User: A helix glutamate surrounded by hydrophobic side chains marks this site on (S)-norcoclaurine synthase from Asteroideae. Here are the target and a nanobody designed against it.

Target: MFGSLSEEVEVKVSADKAWQLYGTIKLGEIAAKHTLEHIDVIEGDGGVGTIIKVTFKPGSRVSYCKEKFTMIDNDKMVREVEIIEGGYLDFGFTLYRIRIEVKDNPNDETGSSCVVKMTIEYEVKEEAADNTSLATIEPFVVLMKFANEHLLSST

Starting nanobody: DVQLVESGGGLVQAGGSLGLSCAASGTISSFNLMGWYRQAPGKQREMVATSLGGDIIIYADSAKGRFTISRDNAKNTVYLQMNSLKPEDTAVYYCNYGDIAYYILQGRYWGQGTQVTVSS

How do they meet?

Advisor: That glutamate, the target's Glu138, pairs with nanobody Tyr37, Thr50 and Arg108, while CDR3 reaches in among the target's helices, strands and loops. Numbering is sequential along each chain, with no antibody scheme. All structures and binding outcomes here are computed predictions, not measurements. Each trial alters the baseline, the best nanobody so far.

User: What does Tyr102Gln do in CDR3?

Advisor: It is predicted to weaken binding severely. The tyrosine lies against target Ala32, Leu36, Val54, Phe56 and Leu143, and its backbone hydrogen-bonds to Thr35. Glutamine yields no reliable pose, suggesting that this nonpolar hollow needs the ring.

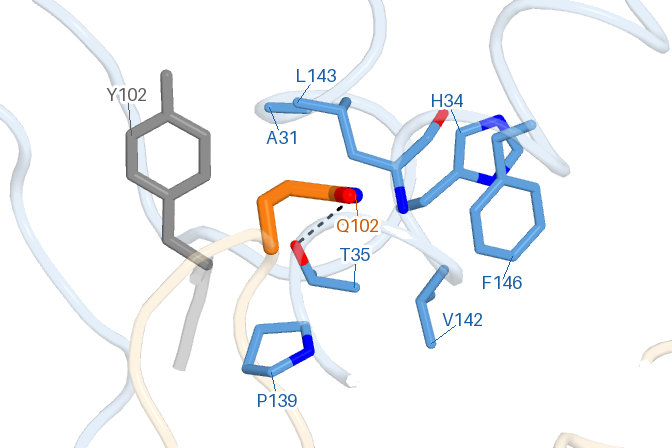
Tyr102Gln near target Thr35, Pro139 and Leu143, with the old side chain gray, the new one orange and target residues blue. The close-ups each come from a single predicted structure, whose polar contacts are dashed; the text counts only contacts that most of the models share.

User: And Leu105Pro, in the same loop?

Advisor: This substitution is predicted to destabilize the complex greatly, leaving its arrangement uncertain. Leucine contacts target Leu134 and makes a backbone hydrogen bond to Tyr88. Proline probably spoils that fit by constraining the backbone and shortening the side chain's reach.

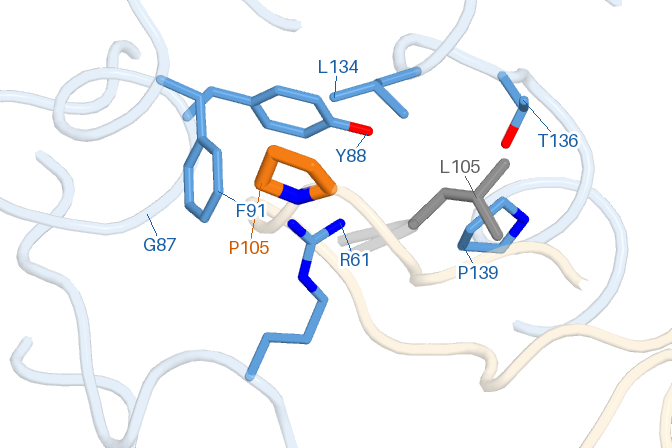
Leu105Pro beside target Tyr88, Leu134 and Thr136.

User: What about Tyr103Trp?

Advisor: Tryptophan is predicted to weaken binding. The CDR3 tyrosine hydrogen-bonds to target Glu67 and Tyr88 and nestles among Ile83, Tyr96, Ile98 and Phe140. The larger ring reaches Leu143 but loses those bonds and the Ile83 and Tyr96 contacts. It may be too bulky for the pocket.

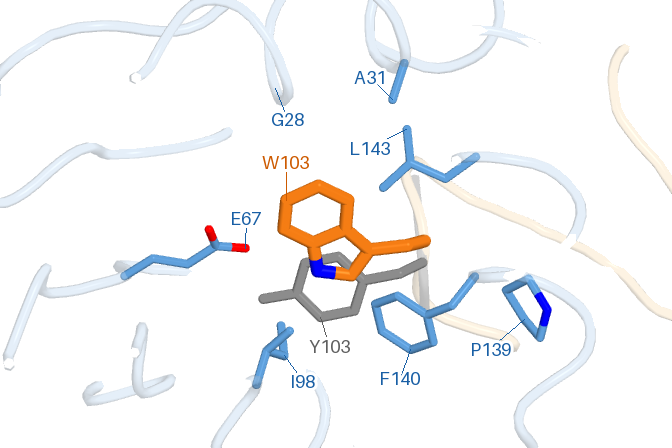
Tyr103Trp among target Glu67, Ile98, Phe140 and Leu143.

User: How does Thr50Asn fare in CDR2?

Advisor: It is predicted to leave binding about the same, so the baseline stays. Threonine's hydrogen bond to target Glu138 becomes a glancing contact, and nanobody Arg108 loses its salt bridge there, while nanobody Phe31 meets target Phe146. Those polar links appear dispensable or easily compensated.

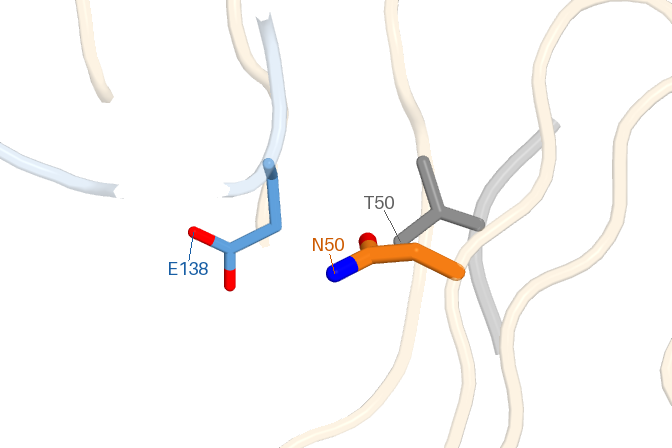
Thr50Asn next to target Glu138.

User: And Leu33Thr in CDR1?

Advisor: The complex is predicted to be strongly destabilized, with no dependable pose. Leucine only grazes target Val142, so its contacts do not explain this. It may help support the nanobody's own loops.

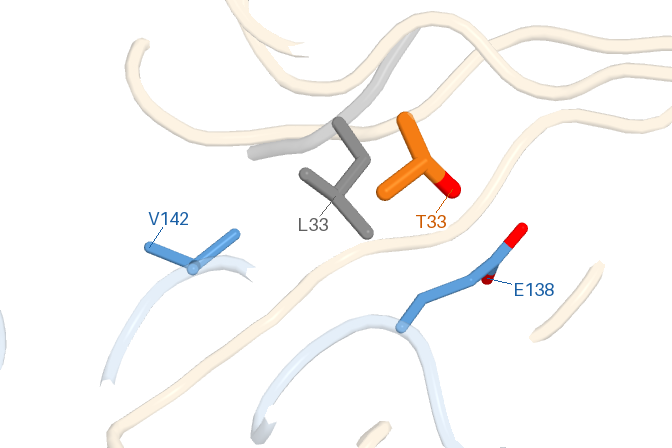
Leu33Thr near target Glu138 and Val142.

User: What happens with Ile104Met in CDR3?

Advisor: Methionine is predicted to strengthen binding and enters the baseline. It keeps isoleucine's contacts with target Phe56 and Tyr88 and adds Gly87, perhaps because a long, flexible chain settles more easily between aromatic rings. Nanobody Leu33, Thr50 and Ile58 also close against target Glu138, although nanobody Tyr103 lets go of Tyr88.

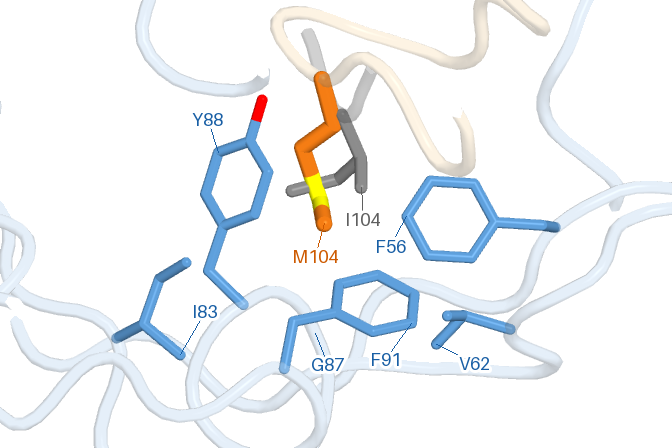
Ile104Met among target Phe56, Gly87, Tyr88 and Phe91.

User: What does Ile58Arg do in CDR2?

Advisor: It is predicted to weaken binding sharply. Isoleucine rests against target Glu138 and Val141, and arginine keeps Val141 while forming salt bridges to Glu7 and Glu138. However, nanobody Ile56 leaves target Val142, and nanobody Asp99 loses its salt bridge to target Arg61. The new charge pairs may not repay the cost of desolvation and rearrangement.

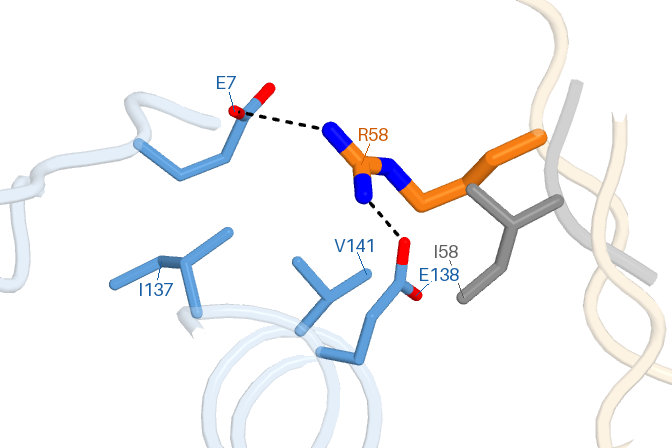
Ile58Arg with target Glu7, Glu138 and Val141.

User: And Ala101Ser, back in CDR3?

Advisor: Serine is predicted to destabilize the complex substantially. Both residues touch target Phe56, though nanobody Asp99 parts from target Arg61 and nanobody Tyr102 shifts. A hydroxyl may be unwelcome against the ring, but the contacts hardly account for so large an effect.

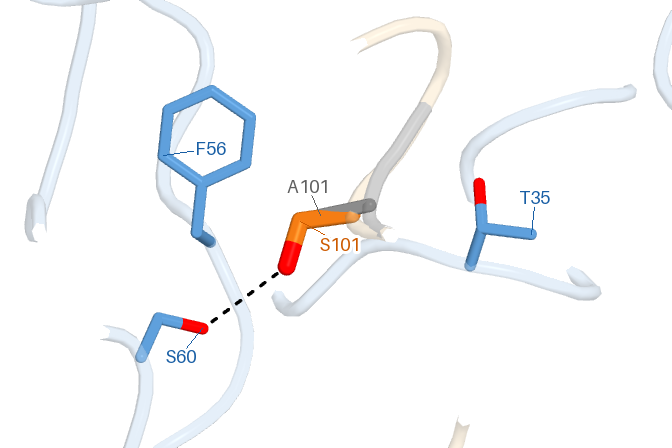
Ala101Ser beside target Thr35, Phe56 and Ser60.

User: How about Leu105Ser?

Advisor: Binding is predicted to weaken drastically. In this baseline, leucine covers target Leu134, Thr136 and Pro139 and keeps its backbone bond to Tyr88. Serine, like proline, gives no trustworthy pose, which points to a need for leucine's hydrophobic reach.

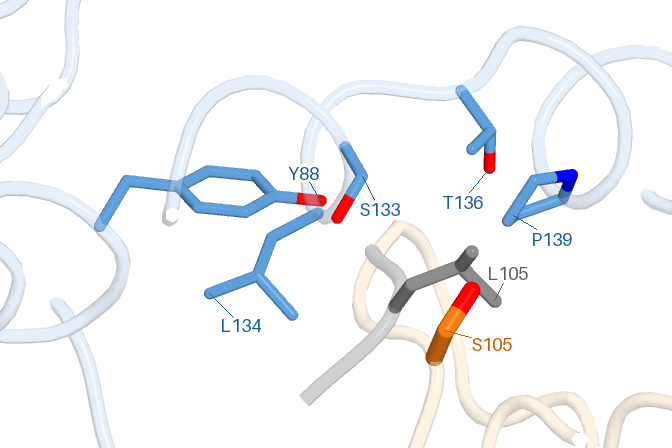
Leu105Ser near target Leu134, Thr136 and Pro139.

User: What comes of Tyr102Pro?

Advisor: It is predicted to destabilize the complex severely, and no clear pose emerges. Proline removes the ring lying against target Leu36, Val54, Phe56 and Leu143, and could also disrupt the backbone bond to Thr35. As with glutamine, the empty hollow is a likely cause.

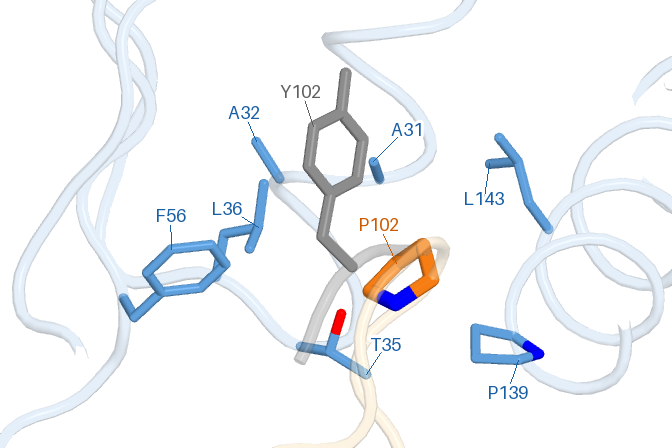
Tyr102Pro among target Thr35, Leu36, Phe56 and Leu143.

User: And Arg108Pro, later in CDR3?

Advisor: This is predicted to weaken binding greatly. Arginine lies along target Ser133, hydrogen-bonds to its backbone and forms a salt bridge with Glu138, whereas proline leaves the docking unresolved. Since Thr50Asn sheds that bridge at little predicted cost, the Ser133 contact or the loop's shape probably matters more.

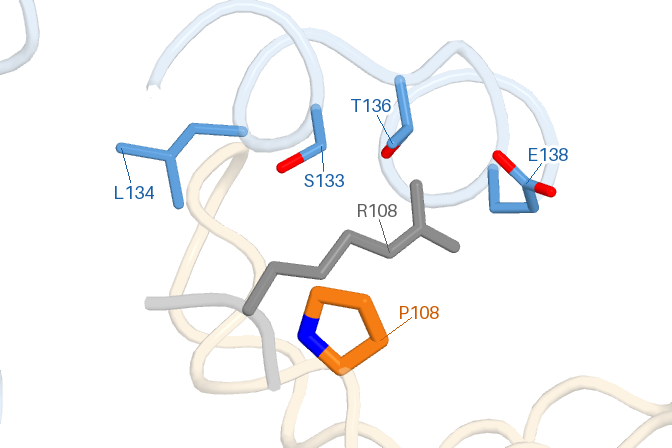
Arg108Pro near target Ser133 and Glu138.

User: What does Ile100Ser do?

Advisor: A large destabilization of the complex is predicted, with no credible pose. This CDR3 isoleucine merely brushes target Thr35 in the baseline, so direct contacts offer little explanation. Its bulk might brace the loop.

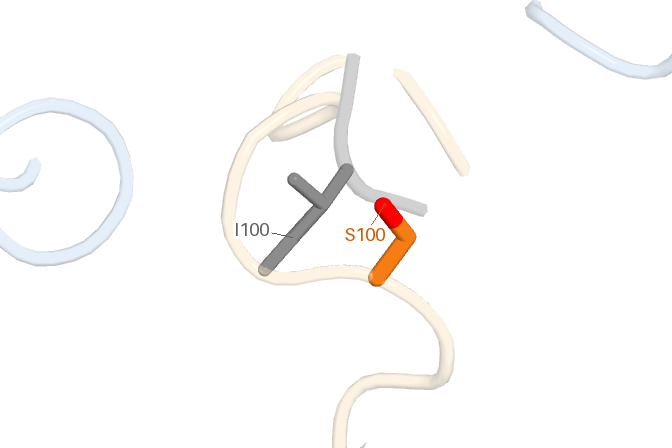
Ile100Ser, with no target residue close enough to be drawn.

User: How does Tyr103Leu compare with the baseline?

Advisor: Leucine is predicted to stabilize the complex and is carried forward. It gives up tyrosine's hydrogen bond to target Glu67 and contacts with Ile83, Tyr96 and Ile98, keeps Phe140, and gains Ala31 and Leu143. Tryptophan also loses the bond and reaches Leu143, so the difference is plausibly size: a compact hydrophobe may fit better against these helices.

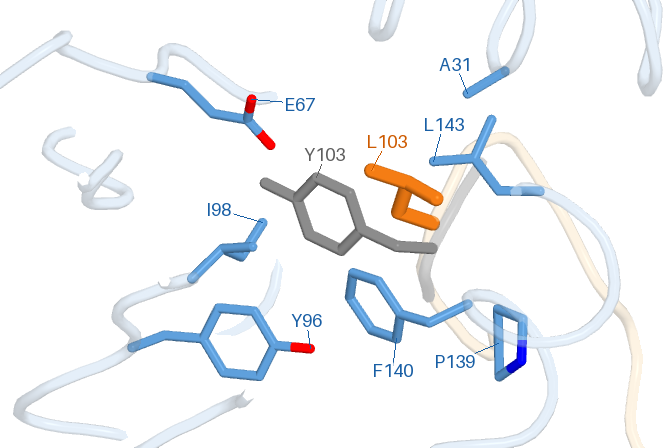
Tyr103Leu among target Ala31, Glu67, Phe140 and Leu143.

User: What about Gly53Tyr in CDR2?

Advisor: It is predicted to strengthen binding and joins the baseline. Glycine has no lasting target contact, while tyrosine leans on target Val142, probably covering exposed nonpolar helix surface. The gain comes even though nanobody Thr50 loses its hydrogen bond to target Glu138.

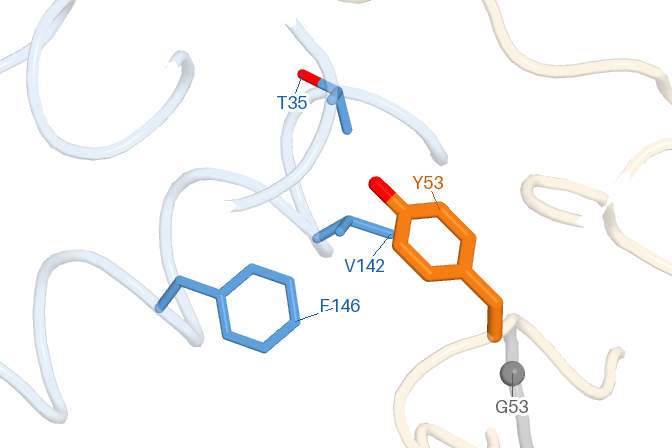
Gly53Tyr beside target Thr35, Val142 and Phe146.

User: And Gln106Glu in CDR3?

Advisor: Glutamate is predicted to weaken binding. Glutamine hydrogen-bonds to target Ser60 and to the backbone of Arg61 and Val62. Glutamate trades this network for a salt bridge with Arg61, and nanobody Tyr53 slips off target Val142. The loop probably prefers an amide, which can donate hydrogen bonds as well as accept them.

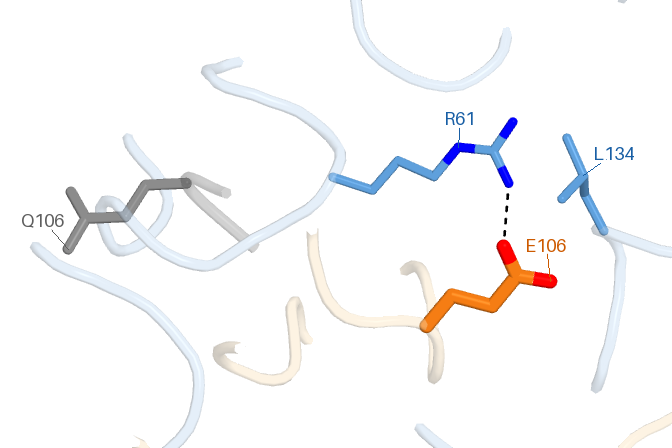
Gln106Glu near target Arg61 and Leu134, with the old binder laid onto the new pose.

User: What does Leu105Ser do on the current baseline?

Advisor: Again it is predicted to destabilize the complex heavily, without a convincing pose. Leucine now touches target Leu134 and Thr136 but lacks the backbone bond to Tyr88, further suggesting that the side chain is what counts.

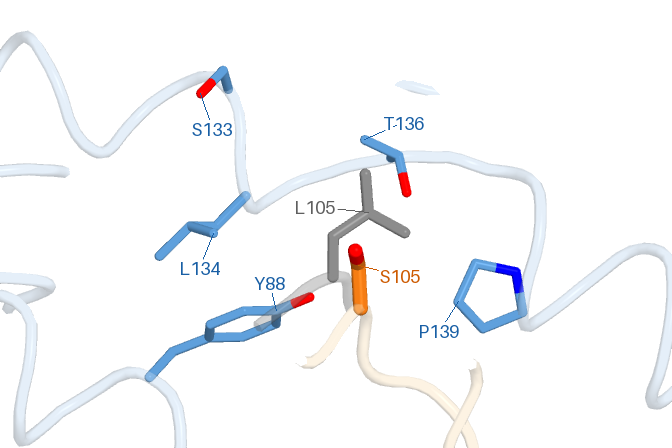
Leu105Ser near target Tyr88, Leu134 and Thr136.

User: Which design is best overall?

Advisor: The nanobody carrying Gly53Tyr/Tyr103Leu/Ile104Met is predicted to bind far more strongly than the starting one, with a confidently modelled interface.

Final nanobody: DVQLVESGGGLVQAGGSLGLSCAASGTISSFNLMGWYRQAPGKQREMVATSLYGDIIIYADSAKGRFTISRDNAKNTVYLQMNSLKPEDTAVYYCNYGDIAYLMLQGRYWGQGTQVTVSS

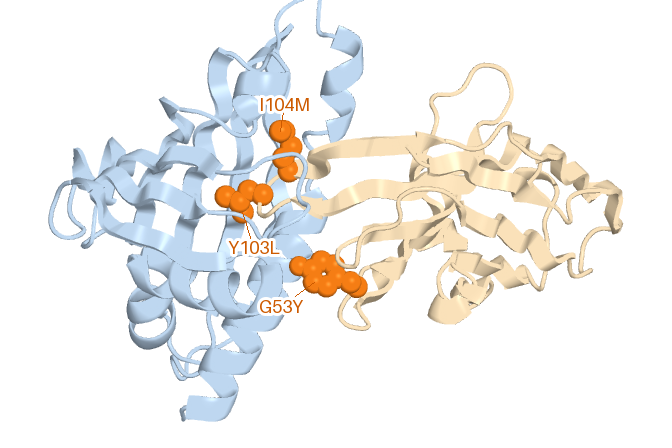
The whole final complex, with the target pale blue, the nanobody pale orange and side chains that differ from the start as orange spheres.

User: So what does this target want from a binder?

Advisor: The predictions favor a largely hydrophobic CDR3. They favor tyrosine at nanobody position 102 against target Val54 and Phe56, now also hydrogen-bonded to Glu67, and a compact leucine at 103 against Phe140 and Leu143. A flexible methionine suits 104, beside target Tyr88 and Phe91, and leucine suits 105, over Leu134 and Thr136. Polar anchoring comes from nanobody Gln106 on the target's Ser60 loop and Arg108 on target Ser133. In CDR2, Tyr53 and Ile58 cover target Val142 and Val141.

The predictions disfavor small polar side chains at nanobody positions 33, 100, 101 and 105, glutamine at 102, tryptophan at 103, and proline at 102, 105 or 108. They also disfavor the charges tried at 58 and 106, despite the salt bridges these form. Even at target Glu138, the best design relies on close packing, from nanobody Leu33 and Leu52.